# Designing an antibody Fv against CcmA

The target is the cell shape determination protein CcmA from Pseudomonadota: MESHGGKIEGPFAVDRDLTIHGMVAGQATVRSGCRLVLRGTVTSDLVIEPGAYAAVHGMVNGTVINQGGHVEIHGMVGAVVDTAPSSRTVIAHGAVITRRT

Starting heavy and light chains, each numbered sequentially: VH: DVQLQESGPSLVKPSQTLSLTCSVTGDSITNGAWSWIRKFPGNRLEYMGFVNSLGLTGYNPSLKSRISITRDTSKNQYYLDLNSVTTEDTATYYCANYQLEYWGQGTLVTVSA VL: DIVLTQSPATLSVTPGNSVSLSCRASQSIRNYLHWYQQKSHESPRLLIKYASESVSGIPSRFSGSGSGTDFTLSINSVETEDFGMYFCQQNLNFLLTFGGGTKLEIK

Backbone model:
Amino acid sequence: MESHGGKIEGPFAVDRDLTIHGMVAGQATVRSGCRLVLRGTVTSDLVIEPGAYAAVHGMVNGTVINQGGHVEIHGMVGAVVDTAPSSRTVIAHGAVITRRT
Amino acid sequence: DVQLQESGPSLVKPSQTLSLTCSVTGDSITNGAWSWIRKFPGNRLEYMGFVNSLGLTGYNPSLKSRISITRDTSKNQYYLDLNSVTTEDTATYYCANYQLEYWGQGTLVTVSA
Amino acid sequence: DIVLTQSPATLSVTPGNSVSLSCRASQSIRNYLHWYQQKSHESPRLLIKYASESVSGIPSRFSGSGSGTDFTLSINSVETEDFGMYFCQQNLNFLLTFGGGTKLEIK
């Protein structure tokens, strides 16, 4: 899986399987069929398209907006919103959700 | 019943490191995130930073090169280290959960020669 | 940086009268604004969460309103136990910030 350790100016599309250790300054979107492992930070929202996957071990300052993909939250996020019946969001033990939606 | 208790020295000399401990009972510090806050003379509150369940931290930019927040899950404690203190760091220091719902009673730290 | 500006800095009130305290955010923070009371020699106490939501154990004379950038804490019929400092606090992002505070004192 490709790895990125630097700063990315958002909005940023994850259009291939990617591990992010650095920062997305803005919104990130995980495209359908793509997999994100986030160990760094997204400073705004993380959007998960239908059929996308994300594992959040790092931080999302904004909202994780799951539009029909599979999201695993292990780290710290502002909020979680599932917008489709097919949205599958798993919140691991010890994860932090800092705001109520 | 979640309870937090600050401990450490009440007097620190300029240029030294201020080191405080927060002891948590009634919950595991592996659950959620945990904060340090301080109140200056004149009643201004400053959020200093947090550490979460994975050891990830976030710090107030005004403190960025001087602050370290760490934890010891085996003791259910987390810690504040503030390096290179000056008299401007004289404050009452609080530990609290990240949501700021449960606070310690506070400990006054005076920085004086 | 999200700056919270509280006004007035000091508010003198005769017990029994009602007051309103203002908190203004430098950008929209939606309803992610919380109010705290701190009496002398005590830790801060959460009064209102999410701009207007009541907190268990807090007297009903405390209420909050507003959204976006302008927020108000209202205290109906101030009691002598209410004197002290009041702070607003935002959590739109992970770096929490506080307002400068309003001191409520006896007139």

Every structure and binding outcome here is computed rather than measured.

## Candidate 1

Q: After light Y32N, how well is the design predicted to bind?

A: Probably far less well. In CDR-L1, Y32 lies against target R99, and with asparagine no reliable pose emerges. A small amide probably cannot replace the broad face that a ring offers arginine.

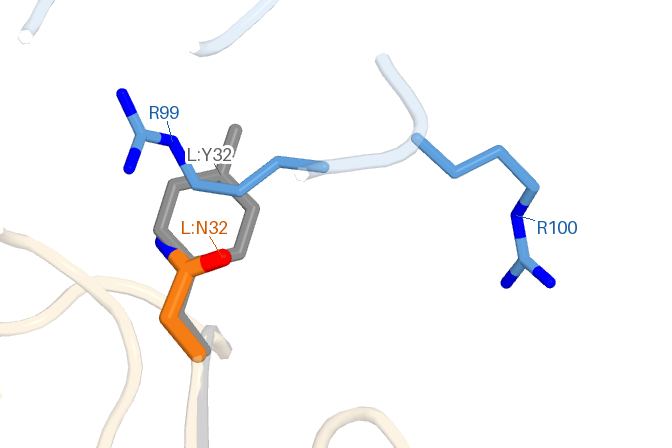
Light Y32N overlaid on the parent's pose near target R99 and R100, with the old side chain gray, the new orange and the target blue. Each close-up shows one of several predicted models, with close polar atoms joined by dashes; a bond that most other predictions lack is treated as absent in the text.

## Candidate 2

Q: Heavy Q99E with light L96Y: keep or toss?

A: Toss; predicted binding worsens sharply. Heavy Q99 (CDR-H3) only grazes target V96 and I97, and light L96 (CDR-L3) has no lasting contact, yet the candidate finds no dependable pose. Added charge or bulk could be responsible.

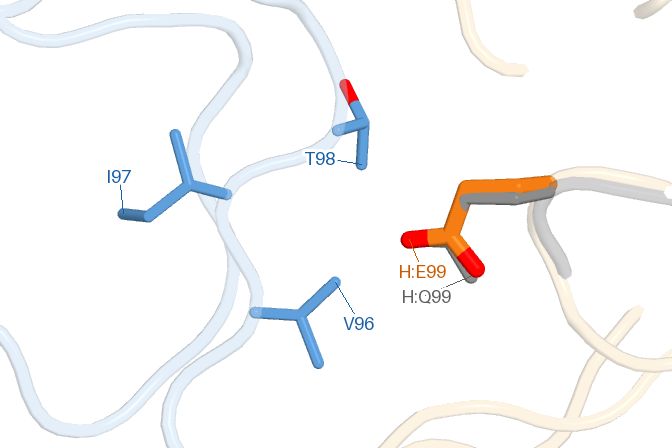
Heavy Q99E overlaid on the parent's pose near target V96, I97 and T98.

## Candidate 3

Q: Is heavy N31S positive, negative or null for predicted affinity?

A: Positive, most likely. Serine gives up this CDR-H1 position's hydrogen bond to target H93, while heavy L56 gains packing on target M59. The bond appears dispensable, though the contacts do not clearly explain the improvement. This becomes the parent.

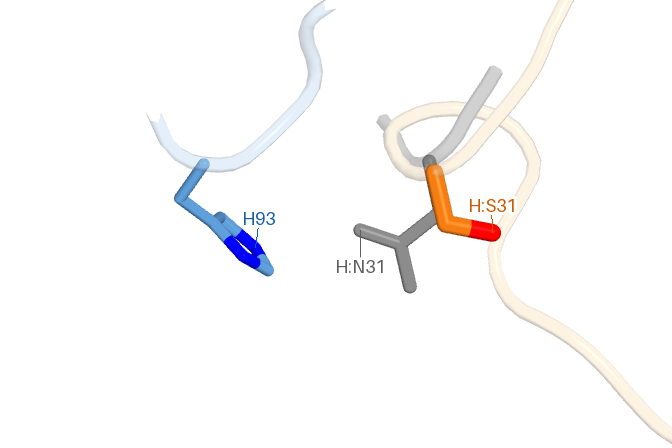
Heavy N31S beside target H93.

## Candidate 4

Q: Should heavy Y98M be considered a downgrade or an upgrade?

A: A large predicted downgrade. In CDR-H3, Y98 rests against target M76 and T98; methionine yields no trustworthy pose. A flexible hydrophobic chain seems a poor replacement for the rigid ring.

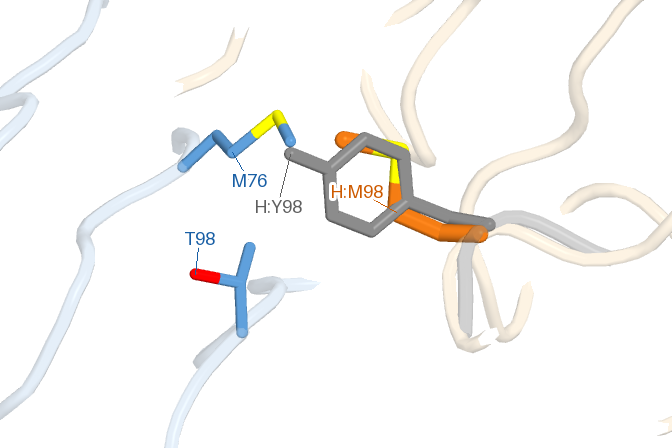
Heavy Y98M overlaid on the parent's pose near target M76 and T98.

## Candidate 5

Q: After heavy F50Y and S53N, what binding is expected?

A: Probably far better than before. In CDR-H2, Y50 preserves the packing on target M59 and M76, and its hydroxyl allows a hydrogen bond to target T41. N53 retains serine's bond to the target G94 backbone, adds one to the H74 backbone, and packs against G75 and V96.

Heavy N52 also gains bonds to the target H57 and G58 backbone, while heavy L56 and light F94 lose some contacts. The substitutions share the credit, and both enter the new parent.

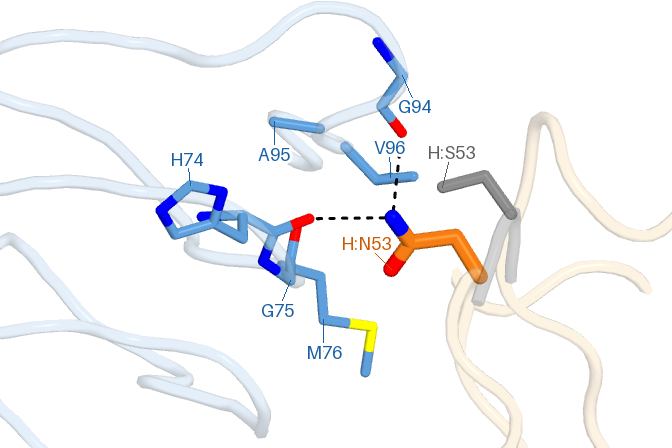
Heavy S53N among target H74, G75, M76, G94, A95 and V96.

## Candidate 6

Q: Heavy Y50G: keep or toss?

A: Toss; computed binding is much worse, with no credible pose. Glycine removes the side chain that bonds to target T41 and covers M59 and M76, probably leaving a cavity.

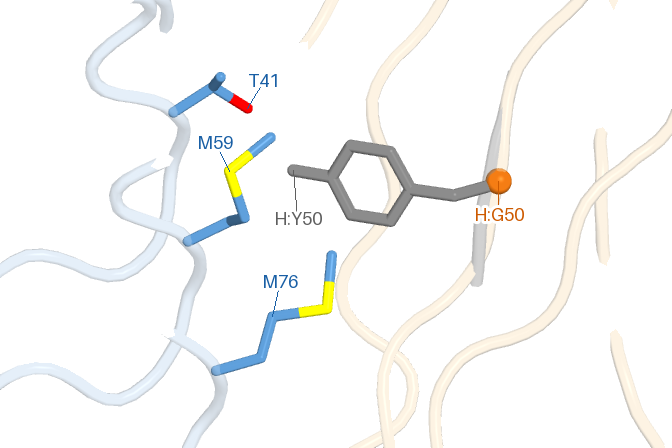
Heavy Y50G overlaid on the parent's pose near target T41, M59 and M76.

## Candidate 7

Q: How do heavy Y98H and light N91D rate for predicted affinity?

A: Strongly negative. Histidine still touches target M76 but loses the T98 packing and the hydrogen bond to N61 that tyrosine makes in this parent. In CDR-L3, light D91 keeps a backbone bond to target R99 but drops the one to N61. Either substitution could be at fault.

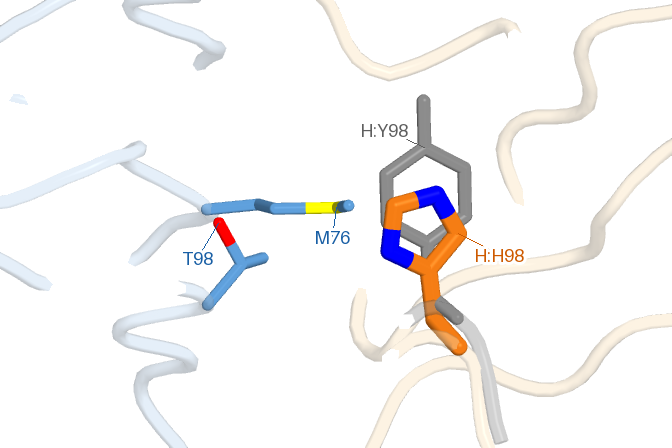
Heavy Y98H near target M76 and T98, with the parent overlaid on the new pose.

## Candidate 8

Q: Is heavy Y50T a step down from the parent or a step up?

A: A long step down, by prediction. Threonine still contacts target M59 and M76 but loses the T41 bond, and light Y50 stops packing on target R100. Despite its hydroxyl, threonine probably lacks tyrosine's reach and surface.

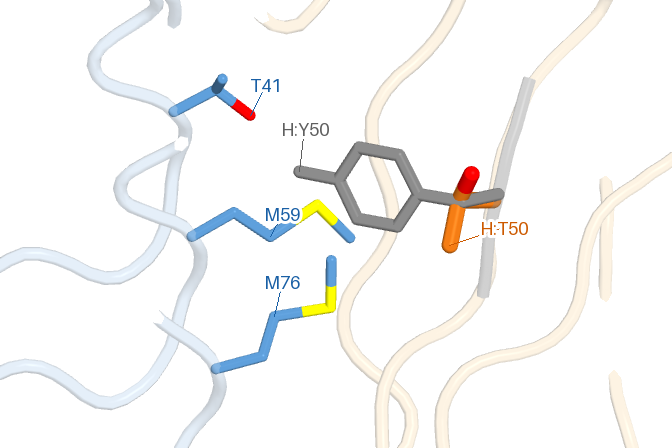
Heavy Y50T beside target T41, M59 and M76.

## Candidate 9

Q: After heavy L56W, how well is the design predicted to bind?

A: Probably about as well as before. This CDR-H2 position trades target R39 and H57 for G40, G58 and M59. The pose shifts, and heavy Y50 loses target T41 and M59, but new contacts with target G94 and V96 may compensate. The parent keeps leucine.

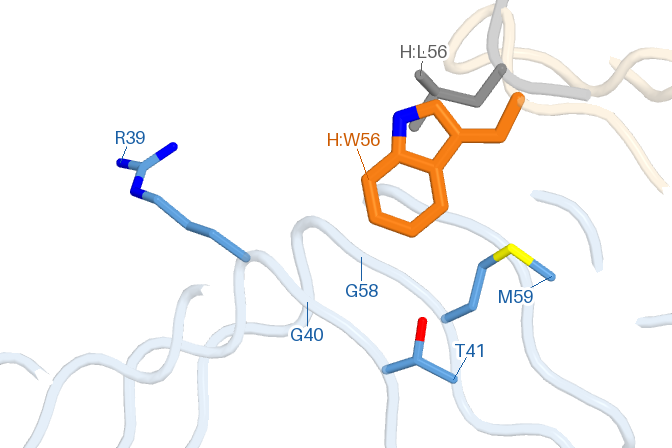
Heavy L56W near target R39, G40, T41, G58 and M59, with the parent overlaid on the new pose.

## Candidate 10

Q: Heavy S31M with light N91E: keep or toss?

A: Toss; modelled binding falls steeply. Heavy M31 reaches target H93, while light E91 exchanges backbone bonds to target N61 and R99 for packing on T98. The binder shifts, breaking heavy Y50's bond to target T41 and heavy N52's to H57. The new packing apparently cannot make up for this.

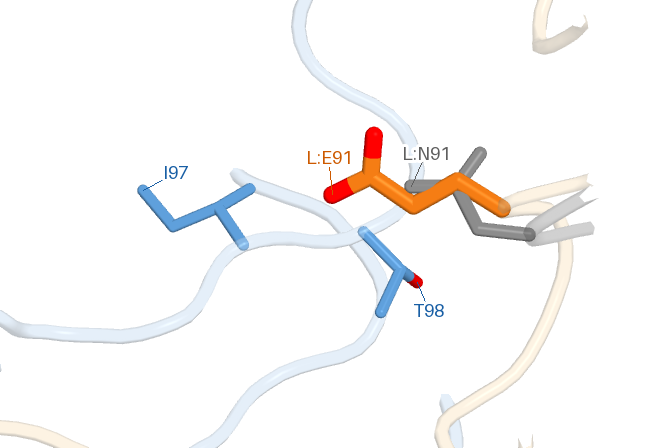
Light N91E near target I97 and T98, with the parent overlaid on the new pose.

## Candidate 11

Q: Are light N93I and L96Y positive, negative or null for predicted affinity?

A: Very negative, with no convincing pose. Both original CDR-L3 residues merely brush target N61, and N93 also skims T43, S44 and R99. Larger, more hydrophobic side chains may crowd this polar patch. L96Y features in both this setback and candidate 2's, but never alone.

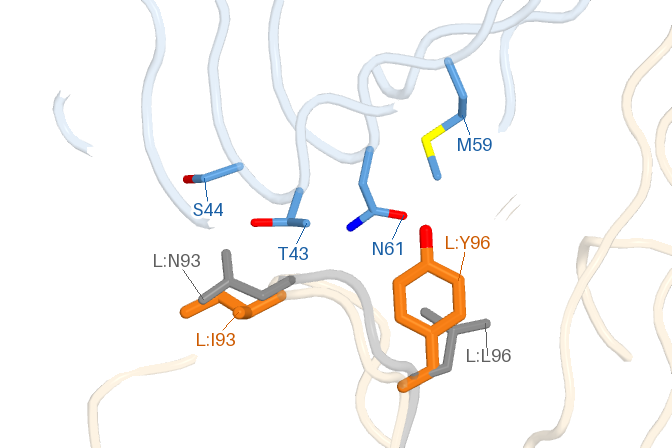
Light N93I and L96Y overlaid on the parent's pose near target T43, S44, M59 and N61.

## Candidate 12

Q: Should heavy Y98W count as a downgrade or an upgrade?

A: A major predicted downgrade. Tryptophan retains packing on target M76 and T98 but loses the N61 bond. The pose moves, and heavy Y50 and N52 lose their hydrogen bonds too. Aromatic character alone seems insufficient; tyrosine's shape and hydroxyl probably matter.

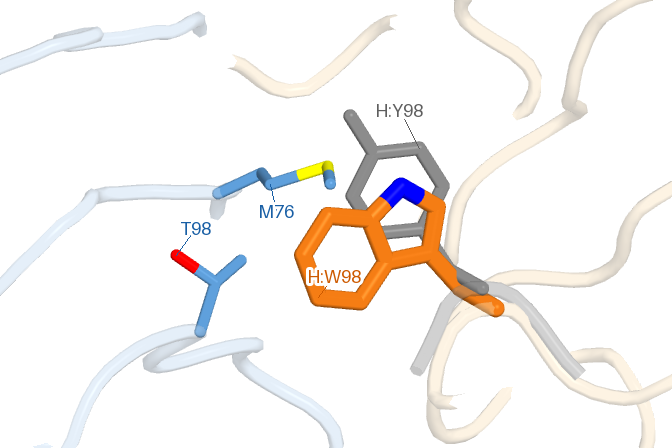
Heavy Y98W near target M76 and T98, with the parent overlaid on the new pose.

## Candidate 13

Q: After light Y32V and Y50S, what binding is expected?

A: Probably far weaker. Y32 leans on target R99, while Y50 in CDR-L2 packs against target R100 and bonds to its backbone. Neither smaller replacement holds a contact, and heavy Y98 loses target T98. The arginines appear to favor ring partners.

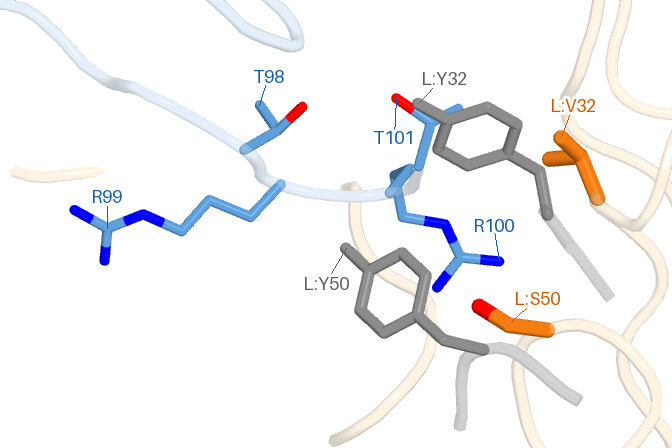
Light Y50S and Y32V beside target T98, R99, R100 and T101.

## Candidate 14

Q: Heavy Y98R with light N93W: keep or toss?

A: Toss; predicted binding drops heavily, and no reliable pose remains. Arginine puts charge where tyrosine meets target M76, T98 and N61, while tryptophan adds bulk at a glancing contact. Their effects cannot be separated.

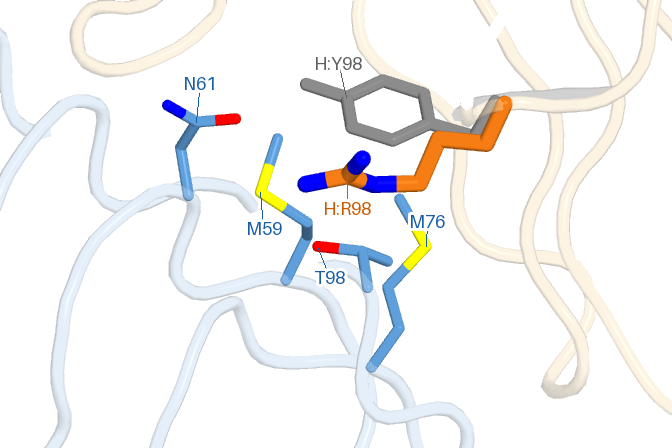
Heavy Y98R overlaid on the parent's pose near target M59, N61, M76 and T98.

## Candidate 15

Q: How do heavy N53A and light N93S rate for predicted affinity?

A: Strongly negative, without a dependable pose. Alanine cannot make asparagine's side-chain bonds to the target H74 and G94 backbone. That is a plausible cause, though the light substitution may contribute.

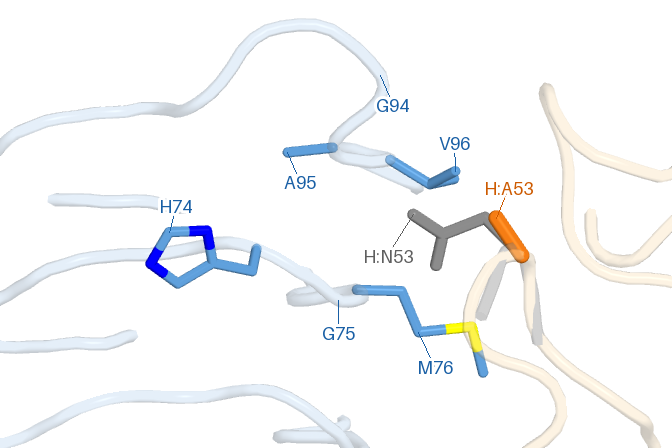
Heavy N53A overlaid on the parent's pose near target H74, G75, M76, G94, A95 and V96.

## Candidate 16

Q: Is heavy N52L a step down or a step up?

A: A big step down, as modelled. Leucine keeps target M76 and adds V96 but cannot bond to the H57 and G58 backbone. The pose shifts, costing heavy Y50 its bond to target T41 and heavy N53 its bond to H74. The small amide probably helps position CDR-H2.

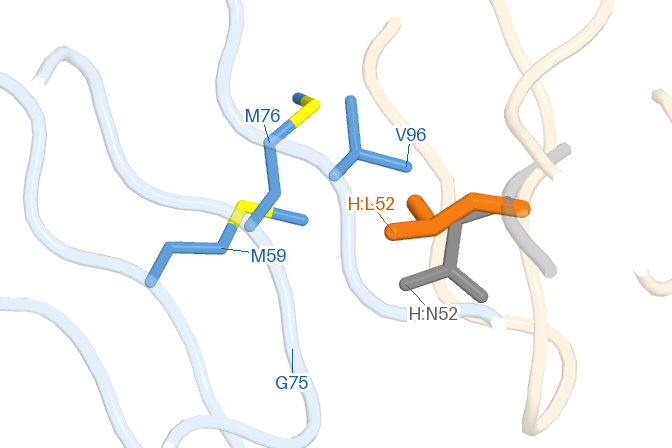
Heavy N52L near target M59, G75, M76 and V96, with the parent overlaid on the new pose.

## Candidate 17

Q: After heavy N52K, how well is the design predicted to bind?

A: Probably much less well, with no credible pose. Lysine can donate hydrogen bonds, but it is likely too long and charged for asparagine's place between target H57, G58 and M76.

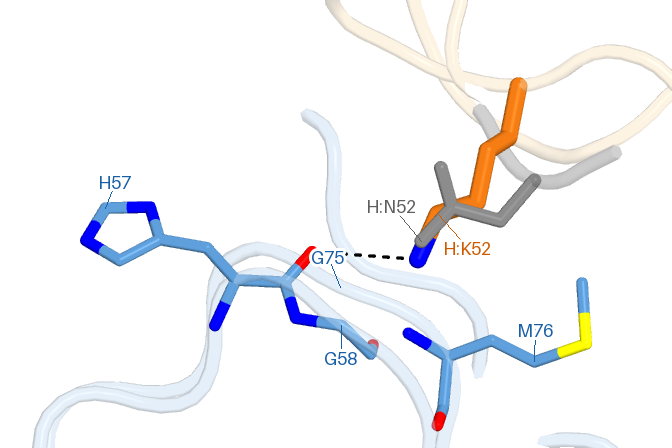
Heavy N52K beside target H57, G58, G75 and M76.

## What the predictions favor

The best design is candidate 5, carrying heavy N31S, F50Y and S53N and predicted to bind far better than the start: VH: DVQLQESGPSLVKPSQTLSLTCSVTGDSITSGAWSWIRKFPGNRLEYMGYVNNLGLTGYNPSLKSRISITRDTSKNQYYLDLNSVTTEDTATYYCANYQLEYWGQGTLVTVSA VL: DIVLTQSPATLSVTPGNSVSLSCRASQSIRNYLHWYQQKSHESPRLLIKYASESVSGIPSRFSGSGSGTDFTLSINSVETEDFGMYFCQQNLNFLLTFGGGTKLEIK

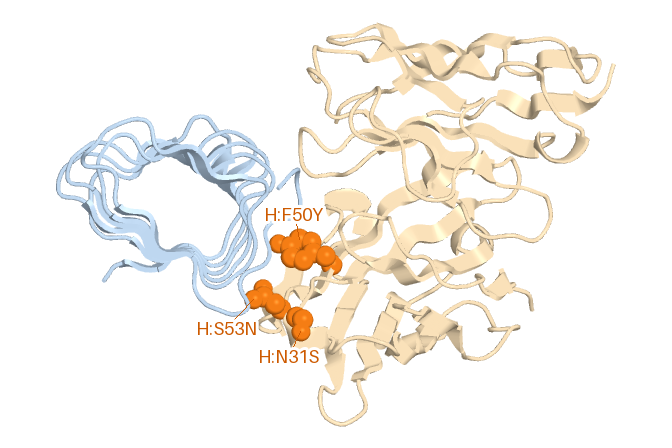
The final complex, with the target pale blue, the binder pale orange and the changed side chains as orange spheres.

The predictions favor tyrosines at heavy 50 and 98, which cover target M76 and hydrogen-bond to T41 and N61 respectively. Asparagines at heavy 52 and 53 suit the target's backbone at H57, G58, H74 and G94. Heavy 31 does better as serine than asparagine, and heavy 56 accepts leucine or tryptophan.

On the light chain, the favored design sets Y32 and Y50 against target R99 and R100, with E53 forming a salt bridge to R100. Light N91 and L92 make backbone bonds to target N61 and R99, and light F94 packs against target M23, T43, M59 and N61.

The models argue against replacing these tyrosines or putting leucine or lysine at heavy 52. With less certainty, since the evidence comes from paired substitutions, they also discourage alanine at heavy 53, acids at light 91 or heavy 99, and extra bulk at light 93 or 96.